User: The target is the HTH-type transcriptional activator hxlR from Streptococcus hyointestinalis, possibly one domain of it. HxlR-family proteins are DNA-binding transcription regulators. Here are the two starting sequences.
Target: MNADYYYVDECSVRYALSILHGKWRLPIIWELTKKDKLRFGELQNNLEGISAIALSKELKALQDLKLVVRETLPSQNNYVAYTLTSLGHQLRPAIMSLGEWGEKVRQDWTDV
Starting binder: NVLSALSSDTKSKILEILQKIAEKIIDYAMEIYEENGGSDDVADIVDNIITTVFDIVDYVYDELNS

Modelled complex:
Amino acid sequence: MNADYYYVDECSVRYALSILHGKWRLPIIWELTKKDKLRFGELQNNLEGISAIALSKELKALQDLKLVVRETLPSQNNYVAYTLTSLGHQLRPAIMSLGEWGEKVRQDWTDV
Amino acid sequence: NVLSALSSDTKSKILEILQKIAEKIIDYAMEIYEENGGSDDVADIVDNIITTVFDIVDYVYDELNS
């Protein structure tokens, strides 16, 4: 690819999926796009069915990928939270589209 | 309470140390989980350890800022 644009094809999708694989990575990022910062327990409660082991593993992976950070927020009286990095926030439009599609399917299938 | 009267600098140092300790405990618990092939008994214990460690961090934070 050159610096003027990114060519998107099937290989680009596979590369994105190699990063955003598994049951929990996209849901975790989605929760953090909706709420600027969350403690571990808040994330676990919002992600019904995730174990502490699974959440710990996925958060560590997302931190290694520089998509999530766990930090002390001095402006909030040293509140410790998981937040999206600037790179993590760049996923928001894609996740929004995927979430809208998922909501449509859920509504159509559950007749609600 | 006595903890909430501490200076902002002291509160920050306490939380920094606590979080470093928590990270080490969680890393060790995850190593035990993986070394035991994720057996159900070990998984339950490690899951409880991780949950408890984060609960303690949250409790101390809340006490410092109550």
What does the site look like?

Advisor: It has three characters. F40, A52 and I53 of the target form a greasy patch. K57 and K60 lie beside it, with R39 and R70 elsewhere, so positive charge is plentiful. N77, N78, Y79 and V80 offer a more polar edge. The 66-residue binder answers with two helices. On helix 1, S12 and Q19 face N78 and V80, D27 forms a salt bridge with K60, and M30 and Y33 pack against I53. On helix 2, V46, D47, I50 and F54 cover the greasy patch, while D58, Y61, D62 and N65 reach R39 and the polar edge. Nothing here has been measured in a binding experiment: structures and outcomes alike are computed.

User: Start with L15F + N65R. Binder L15 only grazes target N78, while N65 hydrogen-bonds to N77 and packs against it. What happens?

Advisor: The pair is predicted to be damaging, so the starting design stays the best design so far. F15 does pack on N78 and Y79, but R65 holds no lasting contact with the target. The loss of the N65–N77 hydrogen bond may contribute, though the two mutations can't be separated here.

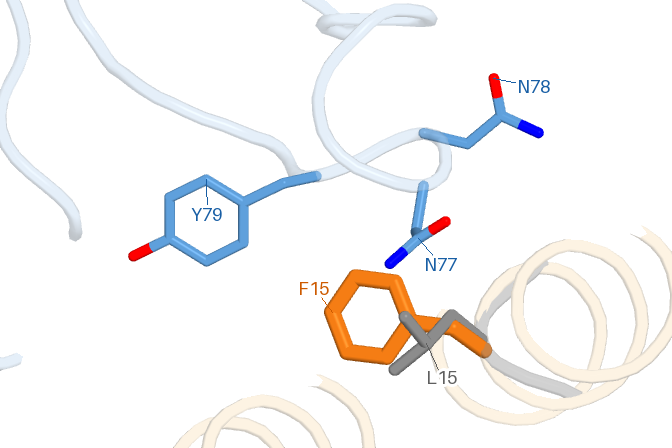
L15F beside target residues N77, N78 and Y79, with the old side chain in gray, the new one in orange and the target's residues in blue. Dashes in these pictures mark polar contacts in a single prediction; the text follows the consensus of the predictions, so the two can differ.

User: Next, D27P alone. D27 sits on helix 1 and makes the salt bridge with target K60.

Advisor: This variant scores below the best design so far and is dropped. P27 has no steady contact with the target, and the salt bridge is gone. Proline carries no charge to offer K60 and also fits poorly inside a helix, which probably explains the loss.

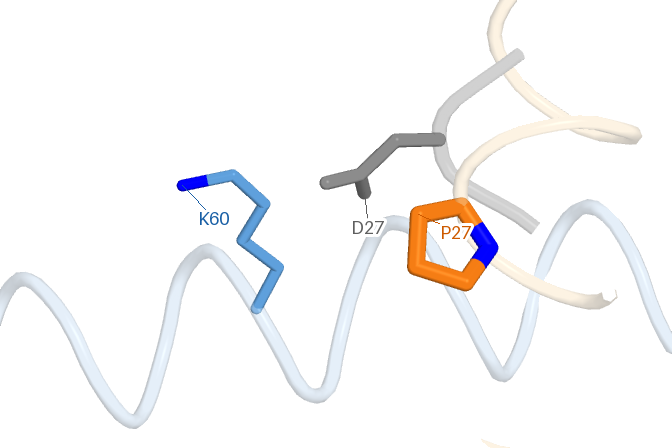
D27P near target residue K60.

User: What about M30E + E34P + N65Q? M30 packs on target I53 and K57, E34 merely comes near K57, and N65 holds N77.

Advisor: Predicted affinity decreases sharply, and the modelled binder no longer settles reliably on the site, so no new contacts can be read. The variant is set aside. Proline's tendency to disrupt helices could account for much of this, but the three mutations are not isolated.

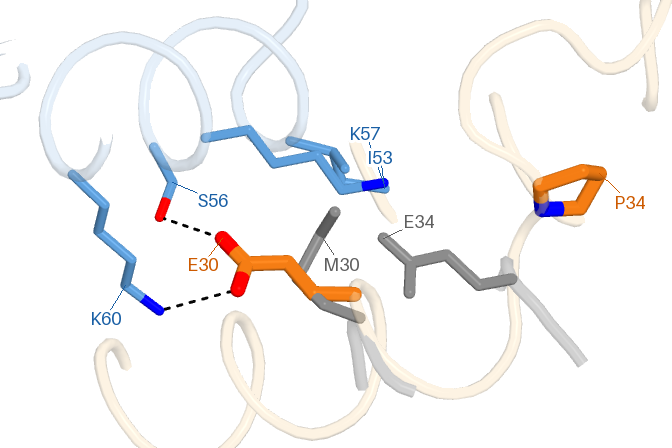
M30E and E34P near target residues I53, S56, K57 and K60.

User: And M30L by itself, at that same spot over I53 and K57?

Advisor: M30L is predicted to be advantageous, and it becomes the best design so far. L30 still packs on I53, and now touches K60 rather than K57. Leucine keeps the greasy character that I53 favors; why it outdoes methionine is not clear from the contacts.

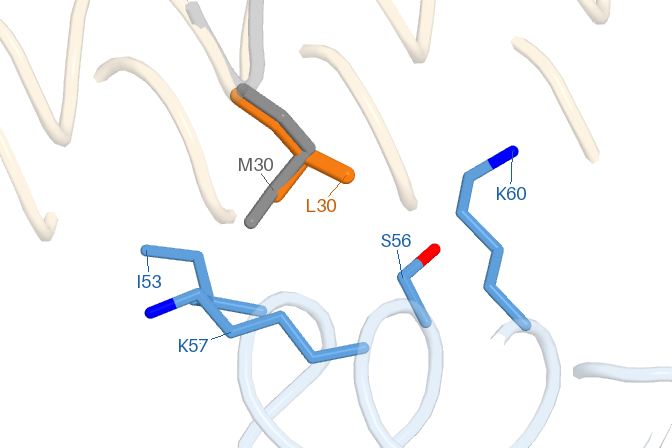
M30L near target residues I53, S56, K57 and K60.

User: With L30 in place, try L15F alone. L15 still only grazes target N78.

Advisor: It is predicted to destabilize the complex, and L15 is kept. F15 packs on N78 and Y79, so it gains contacts and still ranks lower. The contacts don't explain that result.

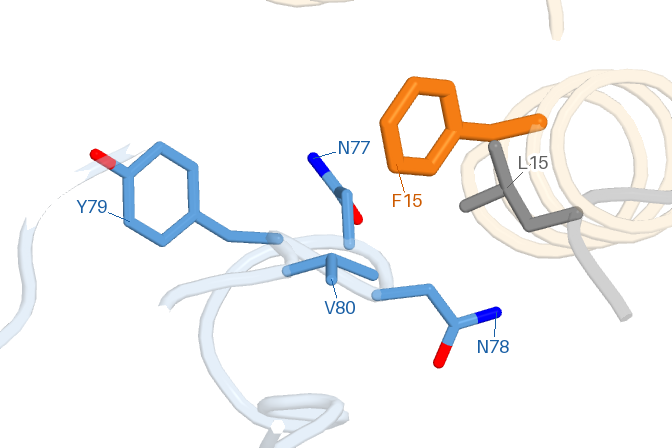
L15F near target residues N77, N78, Y79 and V80.

User: Now E34R + I50V + Y61A. E34 has a salt bridge with target K57 in this design. I50 packs on F40, A52 and I53. Y61 packs on R39, N77, N78 and Y79, and hydrogen-bonds to the backbone of Q76, N77 and Y79.

Advisor: The trio scores far below the best design so far, with no dependable placement on the target, and it is not carried forward. Swapping a negative charge for a positive one next to K57 is a plausible cause, but any of the three could be responsible.

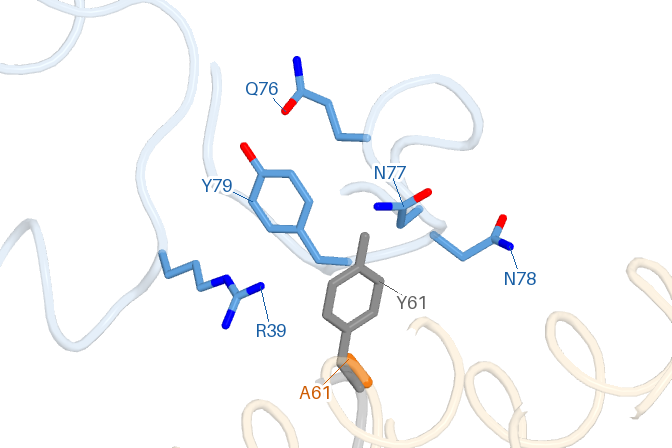
Y61A near target residues R39, Q76, N77, N78 and Y79.

User: Consider L30E + Y61H. L30 packs on target I53 and K60, and Y61 has the broad set of contacts just described.

Advisor: Together they are predicted to be damaging, and the design keeps L30 and Y61. The new contacts look respectable: E30 hydrogen-bonds to S56 and pairs with K60, while H61 hydrogen-bonds to R39 and to the backbone of N77 and Y79, and packs on N78 and Y79. One likely cost is that a charged E30 no longer packs on greasy I53.

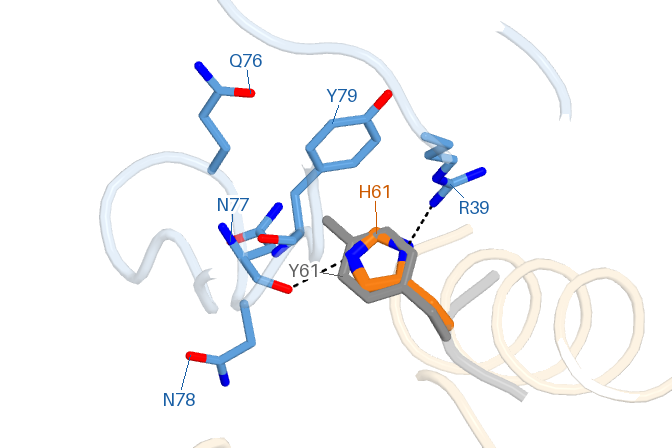
Y61H near target residues R39, Q76, N77, N78 and Y79.

User: Then Q19M + L30D + D58S. Q19 packs on target V80, L30 on I53 and K60, and D58 both packs on R39 and forms a salt bridge with it.

Advisor: The model predicts a large loss, and the binder's position on the target becomes uncertain. The variant is rejected. D30 would set a charge against I53, and that may be part of the trouble, though the trial doesn't single it out.

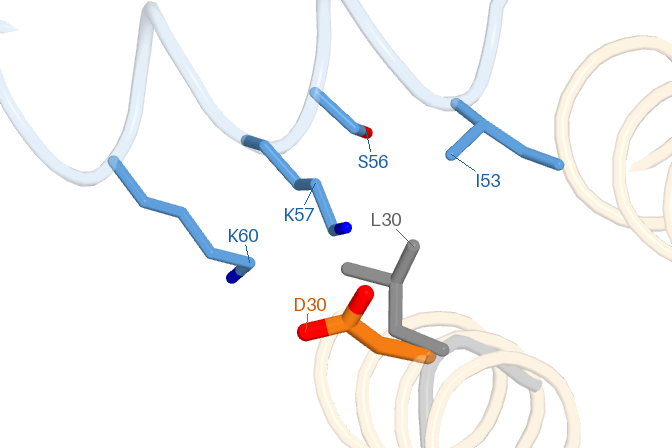
L30D near target residues I53, S56, K57 and K60, with the variant laid onto the earlier design's pose.

User: D27 again, this time D27Q alone. It is similar in size to the old glutamate-like acids but uncharged, and D27 pairs with target K60.

Advisor: Predicted affinity decreases, so D27 stays. Q27 finds no steady partner, and L30 also loses its contact with K60. As with D27P, the simplest inference is that K60 wants a negative charge opposite it.

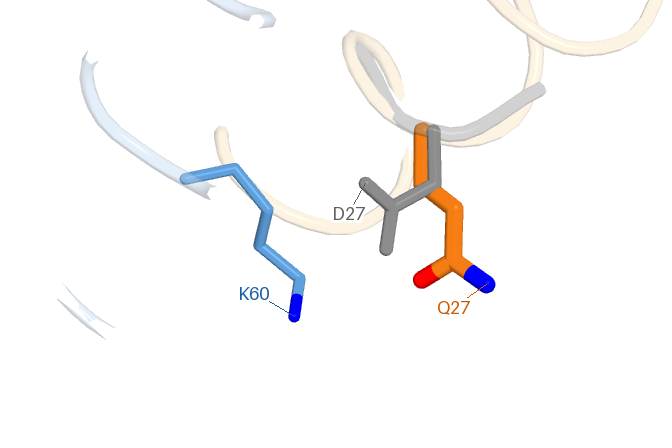
D27Q near target residue K60.

User: How does Q19E + I50L + F54E fare? Q19 packs on target V80, I50 on F40, A52 and I53, and F54 on F40.

Advisor: Very poorly: this variant is predicted to strongly destabilize the complex, and its pose can't be trusted. The best design so far is unchanged. A charged E54 facing greasy F40 is a reasonable suspect, but the trial does not isolate it.

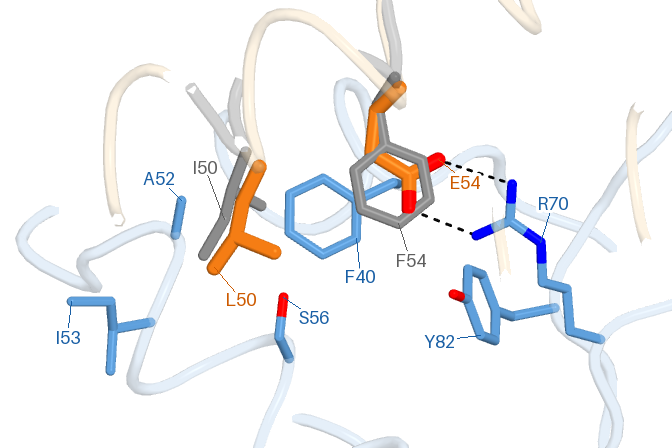
I50L and F54E near target residues F40, A52, I53, S56, R70 and Y82.

User: S12N + L30V + N65L, then. S12 comes close to target N78, L30 packs on I53 and K60, and N65 packs on N77 and hydrogen-bonds to its backbone.

Advisor: It scores far below the best design so far and is discarded. N12 has no steady contact, V30 packs on K57 but not I53, and L65 only skims Y79. Leucine's side chain cannot hydrogen-bond to N77, which may be one reason among the three changes.

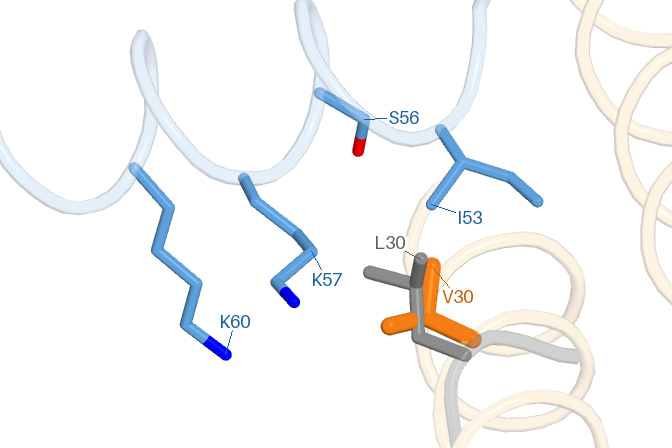
L30V near target residues I53, S56, K57 and K60.

User: I50Y alone puts a large aromatic ring where isoleucine packs on target F40, A52 and I53.

Advisor: I50Y is predicted to be severely damaging, and I50 remains. The modelled complex loses its well-defined pose, so there are no contacts to interpret. Tyrosine is probably too bulky for the space isoleucine fills.

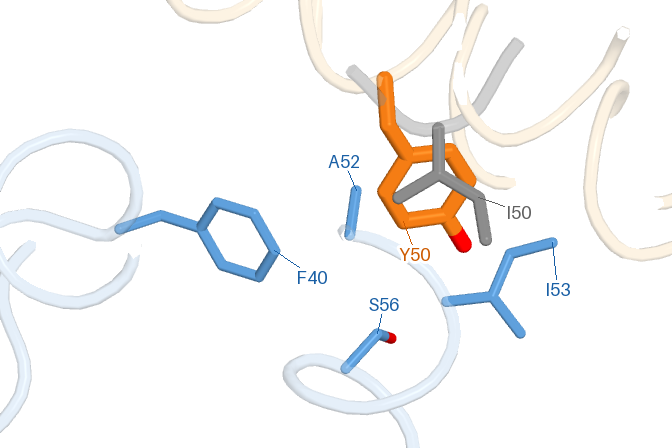
I50Y near target residues F40, A52, I53 and S56.

User: Next is L15Q + Q19A + Y61A. L15 barely reaches target N78, Q19 packs on V80, and Y61 spans R39, N77, N78 and Y79 with several backbone hydrogen bonds.

Advisor: This trio is predicted to stabilize the complex, and all three mutations carry forward in a new best design so far. Q15 packs on N78 and hydrogen-bonds to its backbone. A19 just approaches R70, T72 and V80, and A61 packs on Y79 alone. Elsewhere, V57 now packs on V80, and D62 trades its salt bridge with R39 for contacts with Y79. Polar Q15 suits the polar edge, but the gain belongs to the set.

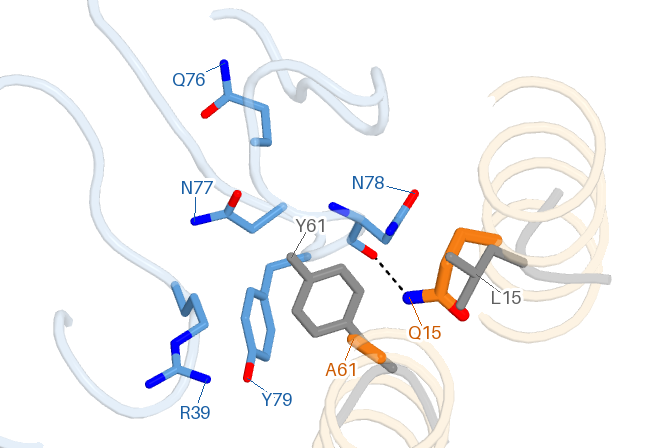
L15Q and Y61A near target residues R39, Q76, N77, N78 and Y79.

User: What does Y28E do? Y28 is on helix 1 and has no steady contact with the target.

Advisor: It is tolerated, scoring about level with the best design so far, which keeps Y28. E28 makes no steady contact either, so a neutral result is what one would expect.

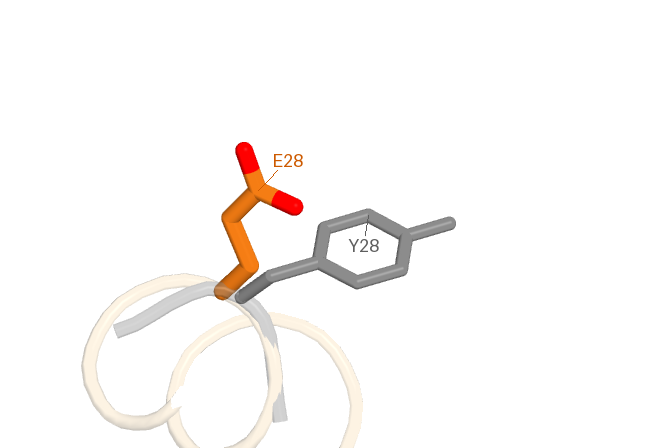
Y28E, with no target residue close enough to be drawn.

User: E23N + D62N + N65Q removes two acids. E23 forms a salt bridge with target R70, D62 hydrogen-bonds to Y79 and packs on it, and N65 does the same with N77, through its backbone.

Advisor: The prediction is unfavorable, and none of the three is kept. N62 and Q65 preserve contacts with Y79 and N77, and S12 gains a hydrogen bond to N78. N23 hydrogen-bonds to K60 instead of pairing with R70. Losing negative charge near a positively charged site may matter, but the share of each mutation is unknown.

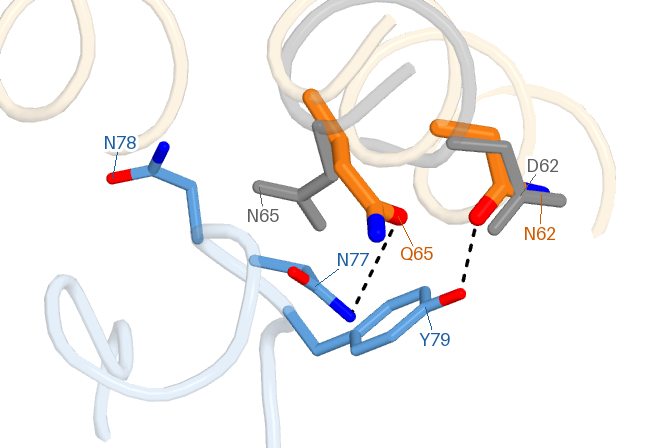
D62N and N65Q near target residues N77, N78 and Y79.

User: And E23R + F54M + D62T? E23 pairs with target R70, F54 packs on F40, and D62 holds Y79.

Advisor: Predicted affinity falls by a wide margin, and the variant is dropped. M54 still packs on F40 and T62 still hydrogen-bonds to Y79, but D27 loses its salt bridge with K60. R23 now sits near R70, and repulsion between like charges is a likely contributor.

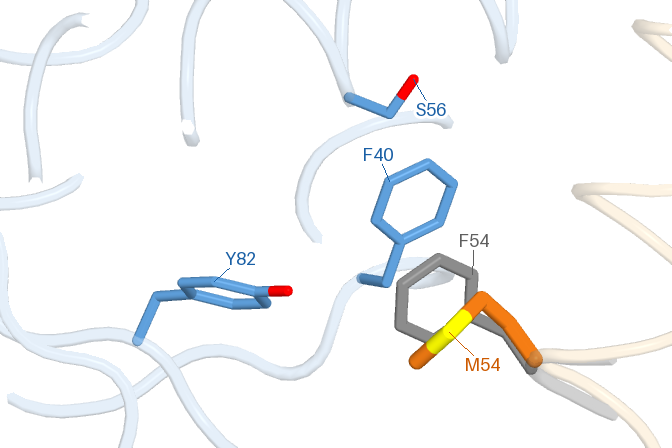
F54M near target residues F40, S56 and Y82.

User: F54L on its own is a simpler test of the residue over target F40.

Advisor: F54L scores below the best design so far, so F54 stays. L54 still packs on F40, and S12 even gains a hydrogen bond to N78. The listed contacts give no reason for the drop.

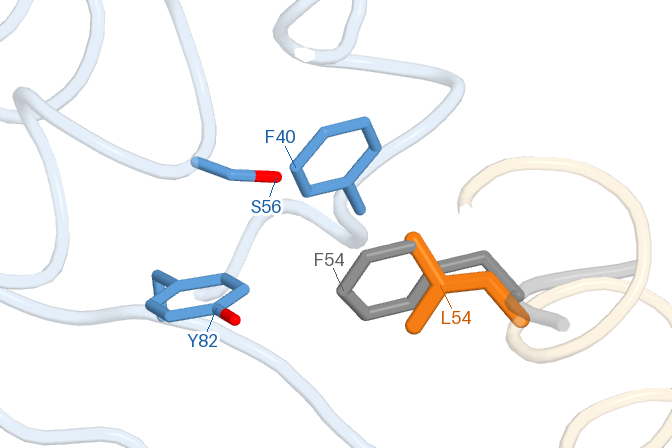
F54L near target residues F40, S56 and Y82.

User: Q15R + L30Y + A61K makes three side chains larger. Q15 packs on target N78 and hydrogen-bonds to its backbone, L30 packs on I53 and K57, and A61 packs on Y79.

Advisor: The combination is predicted to be highly damaging, leaving no reliable pose, and it is not adopted. Crowding from the added bulk is one possible explanation, with no way to say which position matters most.

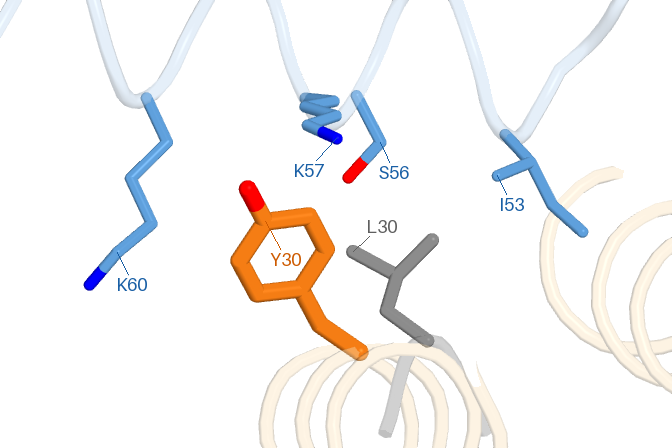
L30Y near target residues I53, S56, K57 and K60.

User: Finally for this exchange, I26T + F54N. I26 barely approaches target S56, and F54 packs on F40.

Advisor: The pair is predicted to be advantageous and is carried forward. T26 stays on the fringe of S56, and N54 still packs on F40. S12 gains a hydrogen bond to N78, while E23 loses its salt bridge with R70. These contacts don't clearly explain the improvement, and the two mutations are not separated.

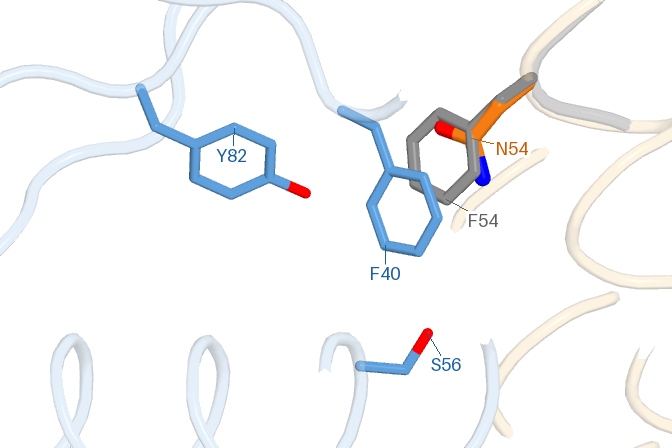
F54N near target residues F40, S56 and Y82.

User: So which design stands at the end?

Advisor: This last variant is the overall best, predicted to be far better than the starting design. It carries L15Q, Q19A, I26T, M30L, F54N and Y61A.
Best design: NVLSALSSDTKSKIQEILAKIAEKITDYALEIYEENGGSDDVADIVDNIITTVNDIVDYVADELNS

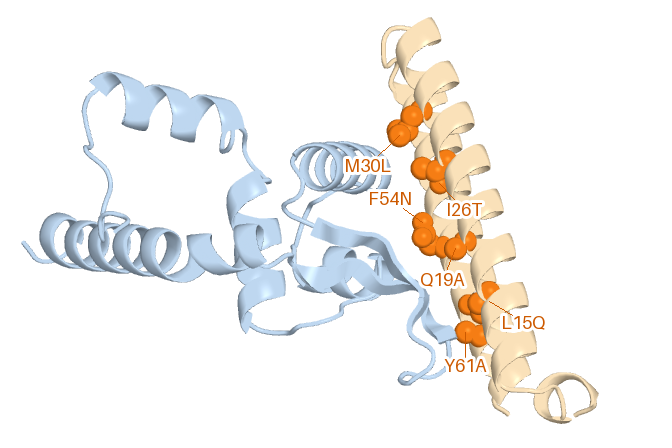
The whole complex, target pale blue and binder pale orange, with the side chains that differ from the start as orange spheres.

User: What does this target want from a binder?

Advisor: The predictions favor a compact greasy center with charge and polarity around it. Opposite F40, A52 and I53, keep I50: tyrosine alone fails badly there, and valine and leucine fail in groups. Keep leucine at position 30 over I53; it beats methionine directly, while acids, valine and tyrosine all lose in combinations. Y33, V46 and D47 also contact this region, but they are never varied, so their importance is inferred from contacts alone.

Opposite K60, D27 is the clearest charge requirement, since both single replacements lose. E34 facing K57 and D58 facing R39 look worth keeping, though they are only tested in groups. Near R70, avoid a positive charge at position 23; the E23 salt bridge itself seems dispensable, because the best design lacks it.

Along the N77–Y79 edge, the predictions favor polar Q15 over phenylalanine, and N65 over the arginine, glutamine and leucine tried in groups. A small A61 works in the winning set, so a large tyrosine there isn't essential. Position 54 needs caution: asparagine succeeds alongside I26T, leucine alone loses, and contact with F40 doesn't predict which will win. More broadly, extra contacts are no guarantee of a better design, as L15F shows.